# An antibody Fv against a Lachnoclostridium GntR-family regulator

The site on this GntR-family transcriptional regulator from Lachnoclostridium poses a problem of mixed chemistry. A helix presents a leucine among histidine, glutamate and glutamine side chains, and the adjoining loop sets a lysine beside a proline. A binder has to cover the nonpolar surface while compensating the polar groups for the water they lose.

Target sequence: MGFRSDMPIYLQISMQLKEKILNGEYNNDDKLPSVRELSVIYEVTALTIQRALAQLELEGVIYSKKGVGSFVKPGCHLHLEQQMVIEKTKEYVNNMKNLGLRDNDIFELIKGVIKNE

Starting Fv: VH: EVQLQESGPSLVKPSQTLSLTCSVTGDLIFLHFWSWIRKFPGNKLEYMGYIRLLGKLYYHPSLKSRISITRDTSKNQYYLQLNSVTTEDTATYYCARGPLDYWGQGTSVTVSS VL: DIVLTQSPATLSVTPGDSVSLSCRASQSVDKYLHWYQQKSHESPRLLIKYATTLHSGIPSRFSGSGSGTDFTLSINSVETEDFGMYFCQQEYYDKFTFGGGTKLEIK

The predicted pose of the binder on its target:
């Protein structure tokens, strides 16, 4: 699992943790792996993990218990689904525009891919 | 602007199935979670259930054996089906966008012989 | 399930009075509690979201406070258009519930 160079690593980690929450790997009030455990999993510094967790807490995805760790905030799944779909769609559109596609090209490409599924 | 409109029968006989449609304009039904709520005589609200963006469902435990919520994203509609109705299911039924910032006008349903 | 108990059931006031409506949860819902108003012959409308955040287009005489299990909706200087039903609703768990409602009526 590699990281893209066009986005800060801590944001990519926060997105991957959101995906794990959304797909049910972590449920309401579940404890996330510690900063140490996450730094080993993602092969990044503890500071990078702390930034990712701080971002998630700011967004209302997790909450912290002092001296214990970080936990999935109940009810975050409802807003997280919309956020993740929109973020992934924006990412796709930006990538296609960087390749030189215009709006109509992107629309027709998506339509064609869906038809040939 | 987002608009929701309930449609369906106003009178249903006991033991039959109540079927309602919510038609949504001004938004894509795919992008949110969508709810059914009912108001009983006496001004009591019940959150019946919802369908989430990725298709996962929630049903109120008291209704779980009788309720079905589905959607048709191509028509931008979602549906309520409530089986084996009794007079206790007489209520005004609302569809609403989660987090309940937009509501339909409501449709009055009477369950009577 | 999370039970939301609203009190009082009915509150009779004169326009210009300031009032507070209570909603108590059977267990903590953190800040994930919303307030709705329903006037006669209208659909409910959202007033306050996440305990304290005034929804767009709602008059500033409405305010919300509380967290955890104890929540309050306050109306400063009630106007004649404010009479009707008020409901709290929790969004902390997937099993959403409404309170029983408070009827605000003219004295």
């Amino acid at each position: 699992m590699g990281f893209r160079s066009d986005m800060p690593i801590y944001l990519q980690i926060s997105m991957q943790l959101k995906e794990k929450i959304l797909n049910g790997e972590y449920n309401n009030d579940d404890k996330l792996p510690s900063v140490r455990e996450l730094s080993v999993i993602y092969e990044v510094t503890a500071l990078t993990i702390q930034r990712a967790l701080a971002q998630l807490e700011l967004e209302g995805v997790i909450y912290s218990k002092k001296g214990v760790g970080s936990f999935v905030k109940p009810g975050c799944h409802l807003h997280l689904e919309q956020q993740m779909v929109i973020e992934k769609t924006k990412e796709y559109v930006n990538n296609m525009k960087n390749l030189g596609l215009r709006d109509n090209d992107i629309f027709e490409l998506i339509k064609g891919v869906i038809k040939n599924e | 602007e987002v608009q929701l409109q309930e449609s369906g029968p106003s009178l249903v006989k006991p033991s039959q199935t109540l079927s309602l449609t919510c038609s949504v304009t001004g938004d894509l039904i795919f992008l949110h979670f969508w709810s059914w709520i009912r108001k009983f005589p006496g001004n009591k609200l019940e959150y019946m259930g919802y369908i989430r963006l990725l298709g996962k469902l929630y049903y109120h435990p008291s209704l779980k054996s009788r309720i079905s919520i589905t959607r048709d994203t191509s028509k931008n509609q979602y549906y309520l089906q409530l089986n084996s109705v009794t007079t206790e299911d007489t209520a005004t039924y609302y569809c609403a966008r989660g987090p309940l910032d937009y509501w339909g006008q409501g449709t009055s349903v009477t369950v009577s012989s | 399930d999370i039970v939301l108990t609203q009190s009082p059931a009915t509150l009779s006031v004169t326009p210009g009075d300031s009032v507070s409506l209570s909603c108590r949860a059977s267990q903590s819902v953190d800040k994930y509690l919303h307030w709705y108003q329903q006037k006669s012959h209208e659909s409910p409308r959202l007033l306050i979201k996440y305990a304290t955040t005034l929804h767009s287009g709602i008059p500033s005489r409405f305010s919300g406070s509380g967290s955890g299990t104890d929540f309050t909706l306050s109306i400063n200087s009630v106007e004649t258009e404010d009479f009707g039903m008020y409901f709290c609703q929790q969004e902390y768990y997937d099993k959403f519930t409404f309170g029983g409602g408070t009827k605000l009526e003219i004295k």

All structures and binding outcomes here come from computation, not experiment. Numbering is sequential along each chain and follows no antibody scheme. Binder residues are marked heavy or light, and unmarked residues belong to the target. Each candidate is made from the incumbent, the best design so far.

At the start, heavy F33, heavy Y50, heavy R52 and light F96 surround target L78. CDR-H2 lies against E81, while the light chain meets K73, P74 and H79.

## The helix face and its flanks

Candidate 1 combines heavy L31->V, heavy F33->S and heavy L54->N. In the incumbent, the heavy L31 backbone hydrogen-bonds to Q82, heavy F33 rests on L78, and heavy L54 lies against E81. The predicted effect on binding is unfavorable. No reliable pose emerges, so new contacts cannot be assigned. Losing an aromatic ring beside L78 is one plausible cost, though none of the changes is isolated.

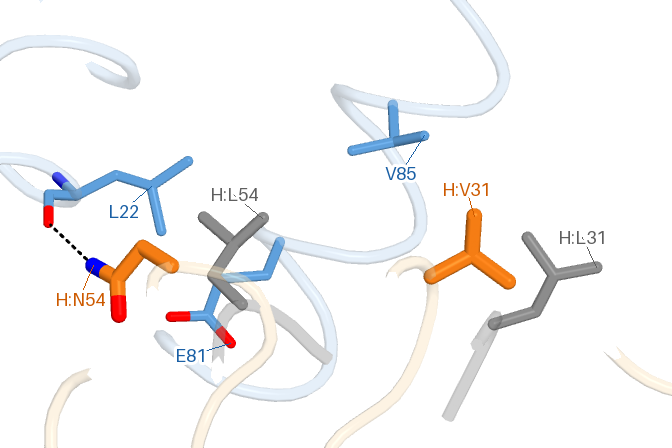
Heavy L54->N and heavy L31->V near target L22, E81 and V85, with old side chains in gray, new ones in orange and target residues in blue. Each close-up shows one of several predicted models, with close polar atoms joined by dashes; the description keeps to bonds found in a majority of the models.

Candidate 2 pairs heavy L54->Y with light Y32->Q. The old leucine contacts E81, and the old tyrosine lies along K73. Predicted binding worsens, and the starting design stays. The modelled placement is too uncertain to show which change is responsible.

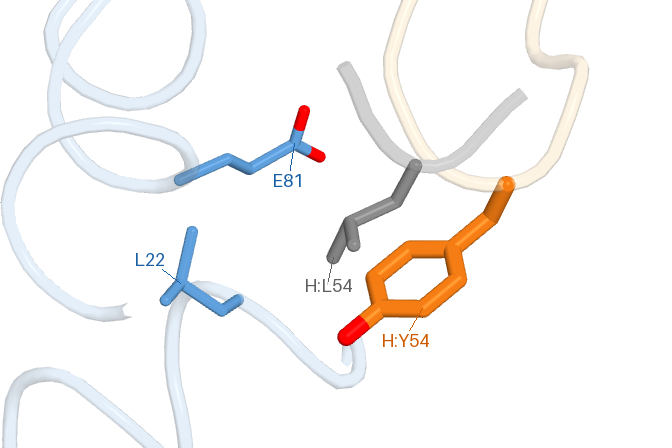
Heavy L54->Y with target L22 and E81.

Candidate 3 carries heavy R52->S and light E91->N. The arginine leans on L78 and forms a salt bridge with E81, while the glutamate hydrogen-bonds to H79. The pair appears beneficial to modelled binding, and both changes enter the incumbent. Heavy S52 hydrogen-bonds to E81, and light N91 has no persistent contact. A small hydroxyl side chain may let CDR-H2 settle around E81 well enough to outweigh the lost salt bridge, although removing the light-chain charge could also contribute.

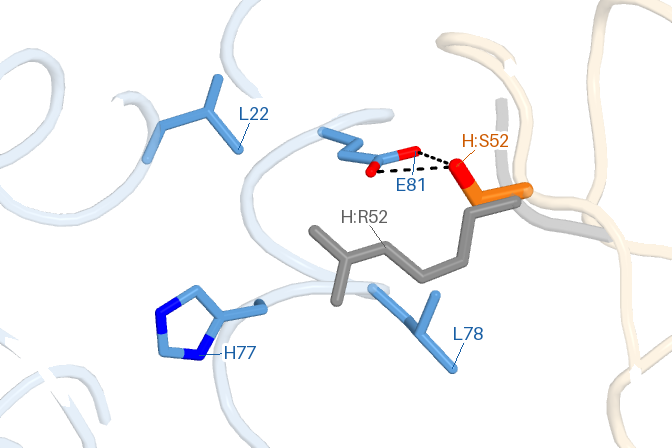
Heavy R52->S with target L22, H77, L78 and E81.

## CDR-H2 at E81 and the light chain at K73 and P74

Candidate 4 makes heavy L54->Y and light Y92->L. Heavy L54 currently touches L22 and E81 and bonds to E81 through its backbone, and light Y92 rests on P74. This variant looks like a worse binder than the incumbent in the prediction. Heavy Y54 keeps the same contacts, but light L92 only grazes P74. Aromatic faces sit well against proline rings, so the missing light-chain ring is the likelier cause.

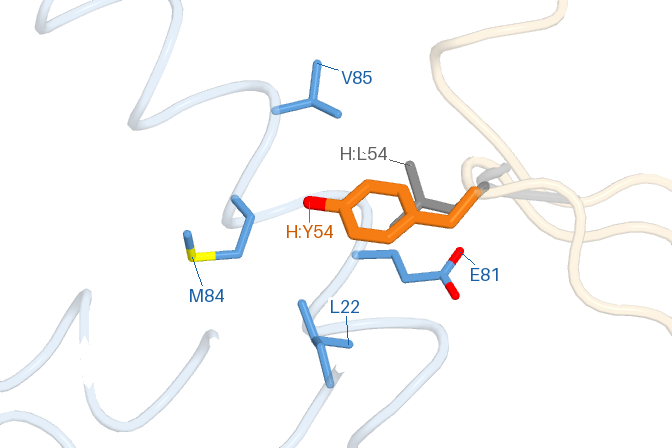
Heavy L54->Y with target L22, E81, M84 and V85.

Candidate 5 introduces heavy S52->H and light Y92->F, replacing the serine bonded to E81 and the tyrosine on P74. Against the target, it is predicted to perform worse than the incumbent. The pose moves, with heavy H52 touching L78 and E81 and bonding to the L78 backbone. Light F92 contacts Y63, K73 and P74, and its backbone bonds to K73 and G75. Heavy K56 gains a salt bridge to E81, but the backbones of heavy L53 and heavy L54 release that glutamate. The larger histidine may be displacing CDR-H2 at a cost the new contacts do not repay.

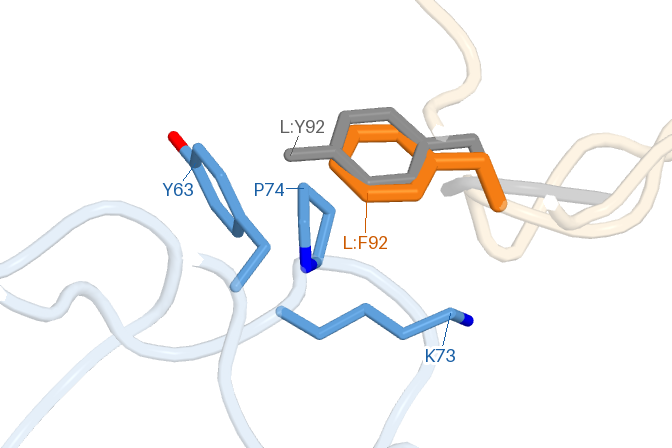
Light Y92->F with target Y63, K73 and P74, the old binder superimposed on the new pose.

Candidate 6 alters the same partners of E81 and P74 with heavy S52->Q and light Y92->D. The computed call is strongly unfavorable. Without a dependable pose, crowding near E81 and the loss of a ring against P74 remain conjectures.

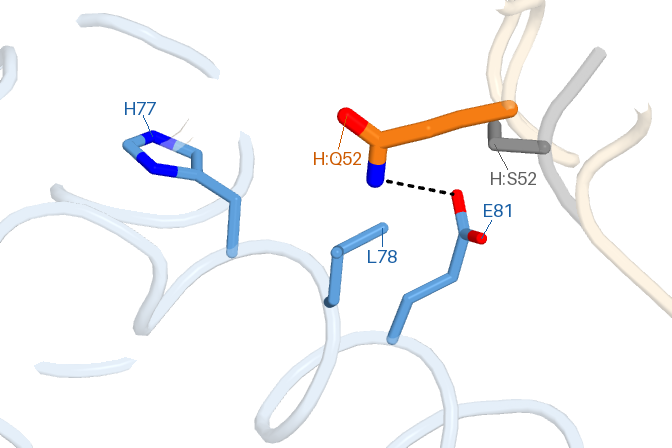
Heavy S52->Q with target H77, L78 and E81.

Candidate 7 combines heavy Y50->T and light Y32->D. These tyrosines lie against L78 and K73, respectively. Predicted binding improves, and both changes are carried forward. Light D32 forms a salt bridge with K73, and heavy T50 still touches L78. Elsewhere, heavy Y58 reaches L78 and the light Y92 backbone bonds to that of G75. Charge pairing plausibly suits the lysine, while the smaller threonine may make room for heavy Y58. Their shares cannot be separated.

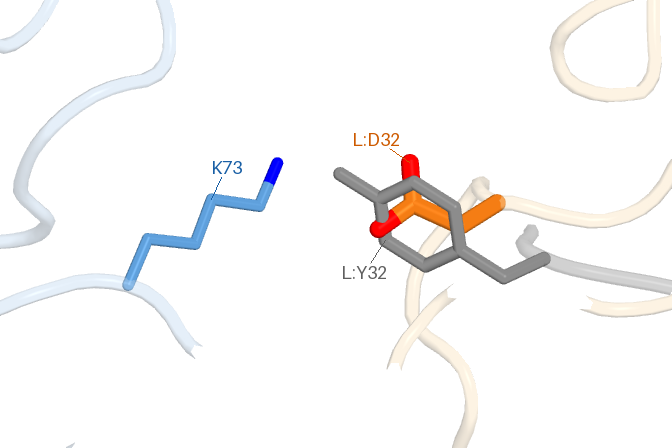
Light Y32->D with target K73.

## The heavy-chain loops along L78 to V85

Candidate 8 carries heavy L53->I, heavy L54->N and heavy Y58->F. Both leucines bond to E81 through their backbones, with heavy L53 also covering Q82 and V85 and heavy L54 resting on E81. Heavy Y58 contacts L78. The set appears highly detrimental to predicted binding. The backbone bonds survive, heavy N54 adds a side-chain bond to E81, and heavy F58 stays on L78. Heavy I53 touches E81 and Q82 but no longer V85. Branching closer to the backbone may cost it that nonpolar contact, though the contacts hardly explain so large a drop.

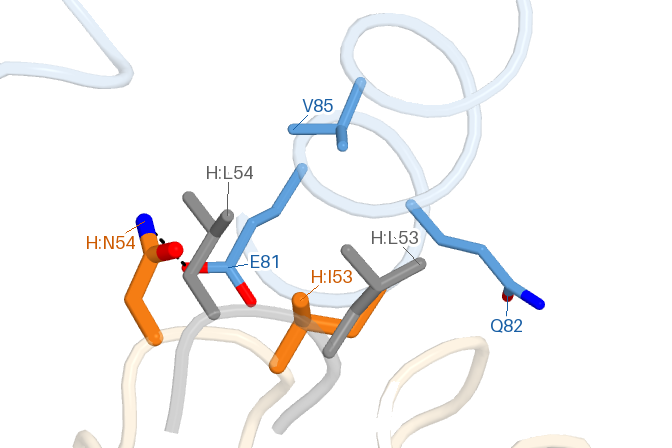
Heavy L53->I and heavy L54->N with target E81, Q82 and V85.

Candidate 9 makes heavy H32->R, heavy L54->V and heavy Y58->L. The histidine hydrogen-bonds to Q82, the leucine holds E81 by backbone and side chain, and the tyrosine meets L78. As modelled, the variant looks like a poorer binder than the incumbent. Heavy V54 and heavy L58 preserve their predecessors' contacts, but heavy R32 only brushes Q82, and the heavy L31 backbone loses its bond there. Weaker hydrogen bonding to that glutamine is the likely cost.

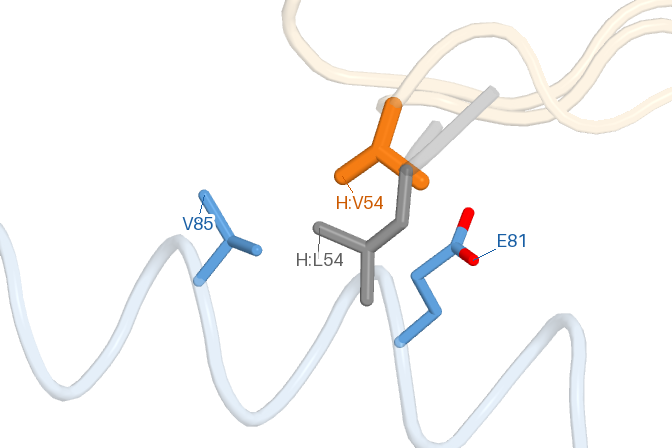
Heavy L54->V with target E81 and V85.

Candidate 10 pairs heavy S52->W with light Y93->A. The serine bonds to E81, and the tyrosine lies on P74. The variant is expected to perform far worse against the target than the incumbent. Its placement is unresolved, but added bulk beside E81 and lost cover on P74 could each hurt.

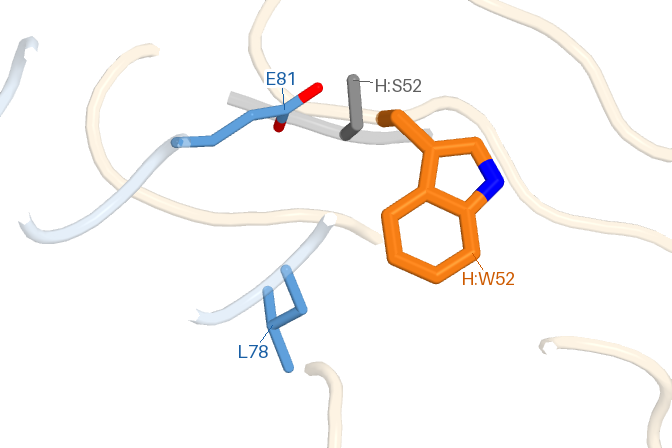
Heavy S52->W with target L78 and E81.

## Around H79 and CDR-H3

Candidate 11 introduces heavy L54->T and heavy P99->D. The leucine rests on E81 and bonds to it through the backbone, while the proline has no lasting target contact. The computed call is favorable, and this becomes the incumbent. Heavy T54 retains those contacts and adds a hydroxyl bond to E81. Heavy D99 touches H79 and hydrogen-bonds to it, bringing CDR-H3 into the interface. Both plausibly help by satisfying polar groups. However, heavy N54 also bonds to E81 in candidate 8, so that bond alone does not ensure a gain.

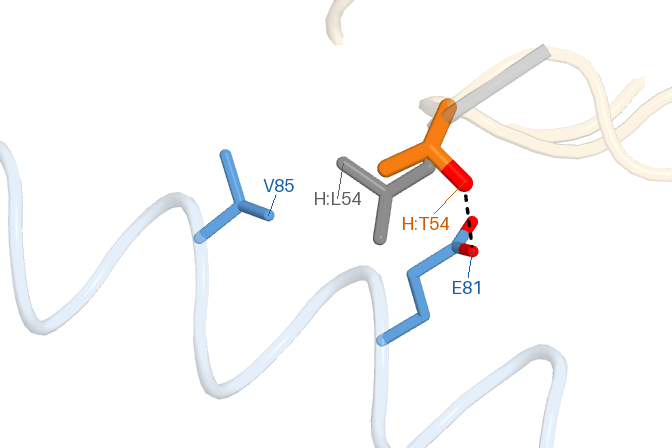
Heavy L54->T with target E81 and V85.

Candidate 12 carries heavy D99->Q and light Y93->I, replacing the aspartate bonded to H79 and a ring on P74. Modelled binding worsens. Heavy Q99 still touches and bonds to H79, whereas light I93 makes no sustained contact. Uncovering P74 is the visible loss, though a neutral amide may also be a weaker partner for histidine than a carboxylate.

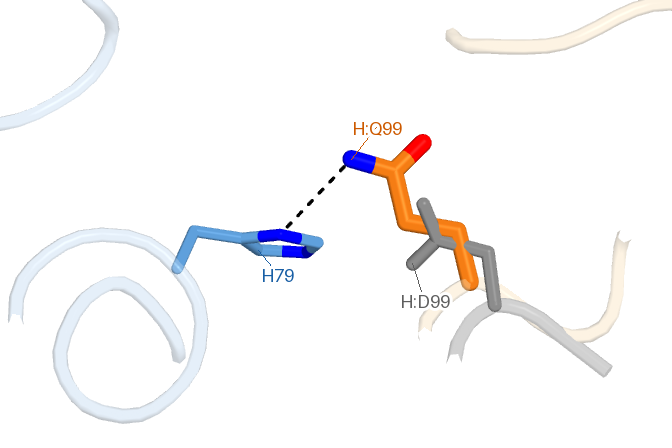
Heavy D99->Q with target H79.

Candidate 13 combines heavy F33->P and light D94->S. The phenylalanine spans L78 and H79, and the aspartate skims N28, P74, G75 and L78. The pair appears detrimental to computed binding. Heavy P33 reaches only L78, light S94 just grazes G75, and heavy D99 loses H79 altogether. The ring may therefore help hold the target histidine against CDR-H3, or proline may distort CDR-H1.

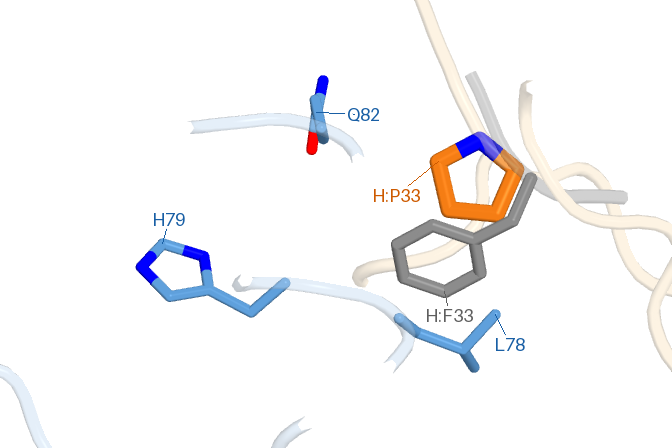
Heavy F33->P with target L78, H79 and Q82.

## CDR-L3 and the surroundings of L78

Candidate 14 makes heavy F30->L, light T52->S and light Y92->W. The first two positions have no consistent target contact. Light Y92 lies on K73 and P74 and shares a backbone hydrogen bond with G75. The variant looks like a better predicted binder than the incumbent, and all three changes are kept. Light W92 preserves those contacts and extends to Y63, while heavy L30 and light S52 still lack a regular partner. Heavy F33 also gains Q82, and light D94 bonds to the L78 backbone. The broader indole is the most direct explanation, although indirect effects of the other changes remain possible.

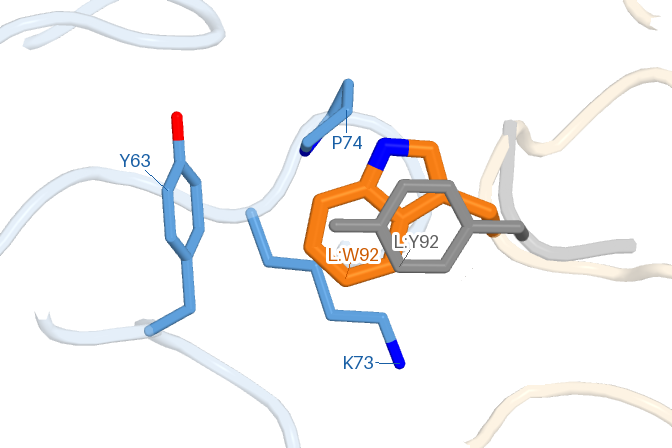
Light Y92->W with target Y63, K73 and P74.

Candidate 15 carries heavy F33->W, heavy D99->Q and light Y93->F. The phenylalanine covers L78, H79 and Q82, the aspartate bonds to H79, and the tyrosine meets P74. Its predicted performance falls below the incumbent's. Both new rings keep the old contacts, but heavy Q99 scarcely reaches H79, and light D94 and light F96 lose L78. The larger heavy W33 may push the light chain off that leucine, adding to the loss at H79.

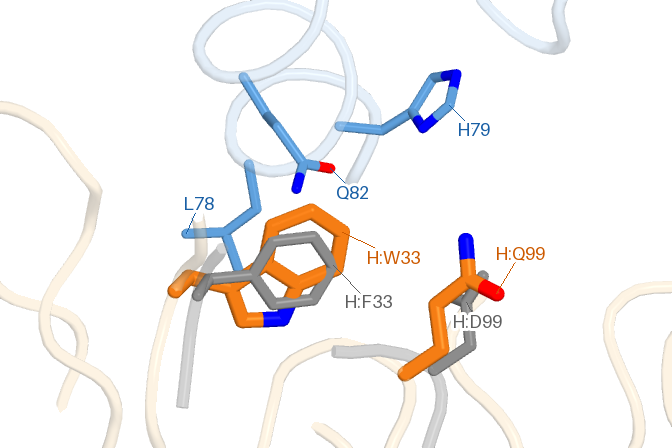
Heavy F33->W and heavy D99->Q with target L78, H79 and Q82.

Candidate 16 combines heavy S52->W, light Y50->H and light W92->Q. The serine bonds to E81, the tyrosine brushes H79, and the tryptophan covers Y63, K73 and P74 while its backbone bonds to G75. The predicted effect is strongly unfavorable. The Fv shifts, placing heavy W52 on L78, H79 and Q82. Light H50 has no stable contact, and light Q92 only skims K73. Heavy L53 and heavy K56 find new contacts, but heavy F33 and heavy T50 leave L78, and heavy H32 loses its bond to Q82. The new indole seems to displace its neighbors while the target loop loses its aromatic cover.

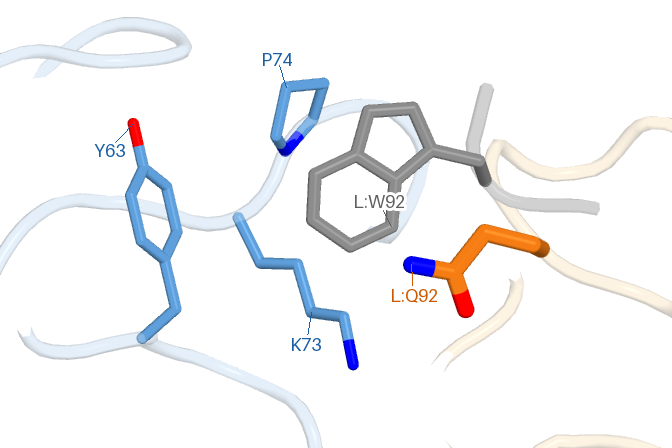
Light W92->Q with target Y63, K73 and P74.

Candidate 17 pairs heavy F33->I with heavy S52->R, replacing the ring over L78, H79 and Q82 and the serine bonded to E81. The pair appears severely detrimental to modelled binding. Heavy I33 keeps L78 and H79 but misses Q82. Heavy R52 touches L78 without recovering its original salt bridge, and heavy K56 pairs with E81 instead. Heavy H32 loses its bond to Q82, heavy T50 leaves L78, and the heavy L53 backbone releases E81. Bulk at heavy position 52 again seems disruptive, though the isoleucine may share the blame.

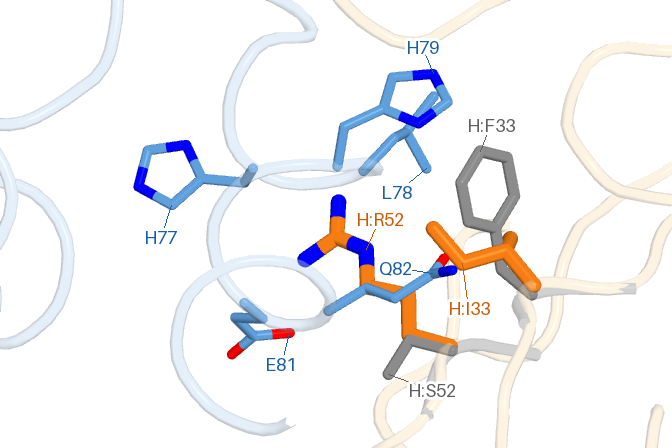
Heavy F33->I and heavy S52->R with target H77, L78, H79, E81 and Q82.

## The whole interface

Candidate 14 is the best design overall, with a confidently modelled interface and predicted binding far better than the starting Fv's. It carries heavy F30->L, heavy Y50->T, heavy R52->S, heavy L54->T and heavy P99->D, together with light Y32->D, light T52->S, light E91->N and light Y92->W.

Final Fv: VH: EVQLQESGPSLVKPSQTLSLTCSVTGDLILLHFWSWIRKFPGNKLEYMGTISLTGKLYYHPSLKSRISITRDTSKNQYYLQLNSVTTEDTATYYCARGDLDYWGQGTSVTVSS VL: DIVLTQSPATLSVTPGDSVSLSCRASQSVDKDLHWYQQKSHESPRLLIKYASTLHSGIPSRFSGSGSGTDFTLSINSVETEDFGMYFCQQNWYDKFTFGGGTKLEIK

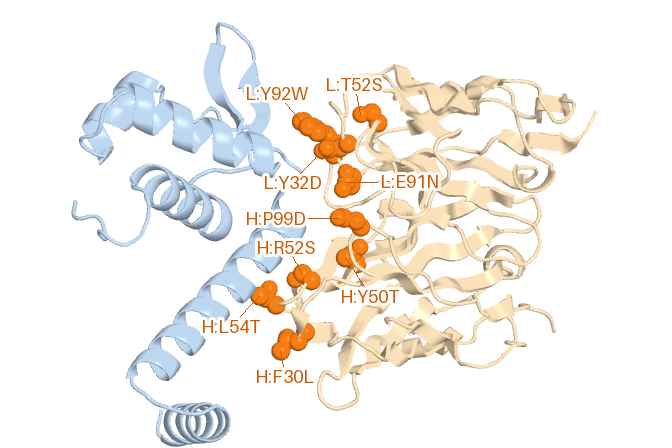
The final complex, with the target in pale blue, the binder in pale orange and side chains that differ from the start as orange spheres.

Because every candidate bundles changes, preferences at single positions are inferences. At target E81, the predictions favor small hydroxyl side chains, heavy S52 and heavy T54, alongside hydrogen bonds from the CDR-H2 backbone and a leucine at heavy 53 that reaches V85. Around L78, they favor heavy F33, heavy Y58 and light F96 with a compact heavy T50, while light D94 bonds to the target backbone. The polar neighbors get polar partners: heavy D99 for H79, and heavy H32 with the heavy L31 backbone for Q82. At the target loop, the predictions favor an acid at light 32 for K73 and aromatic rings at light 92 and light 93 for P74, with light W92 also reaching Y63.

They disfavor larger side chains at heavy 52, replacement of heavy F33, nonaromatic residues at light 92 or light 93, and changes that loosen the hold on H79 or Q82. They also argue against gaining a salt bridge to E81 at the price of the CDR-H2 backbone bonds to that glutamate.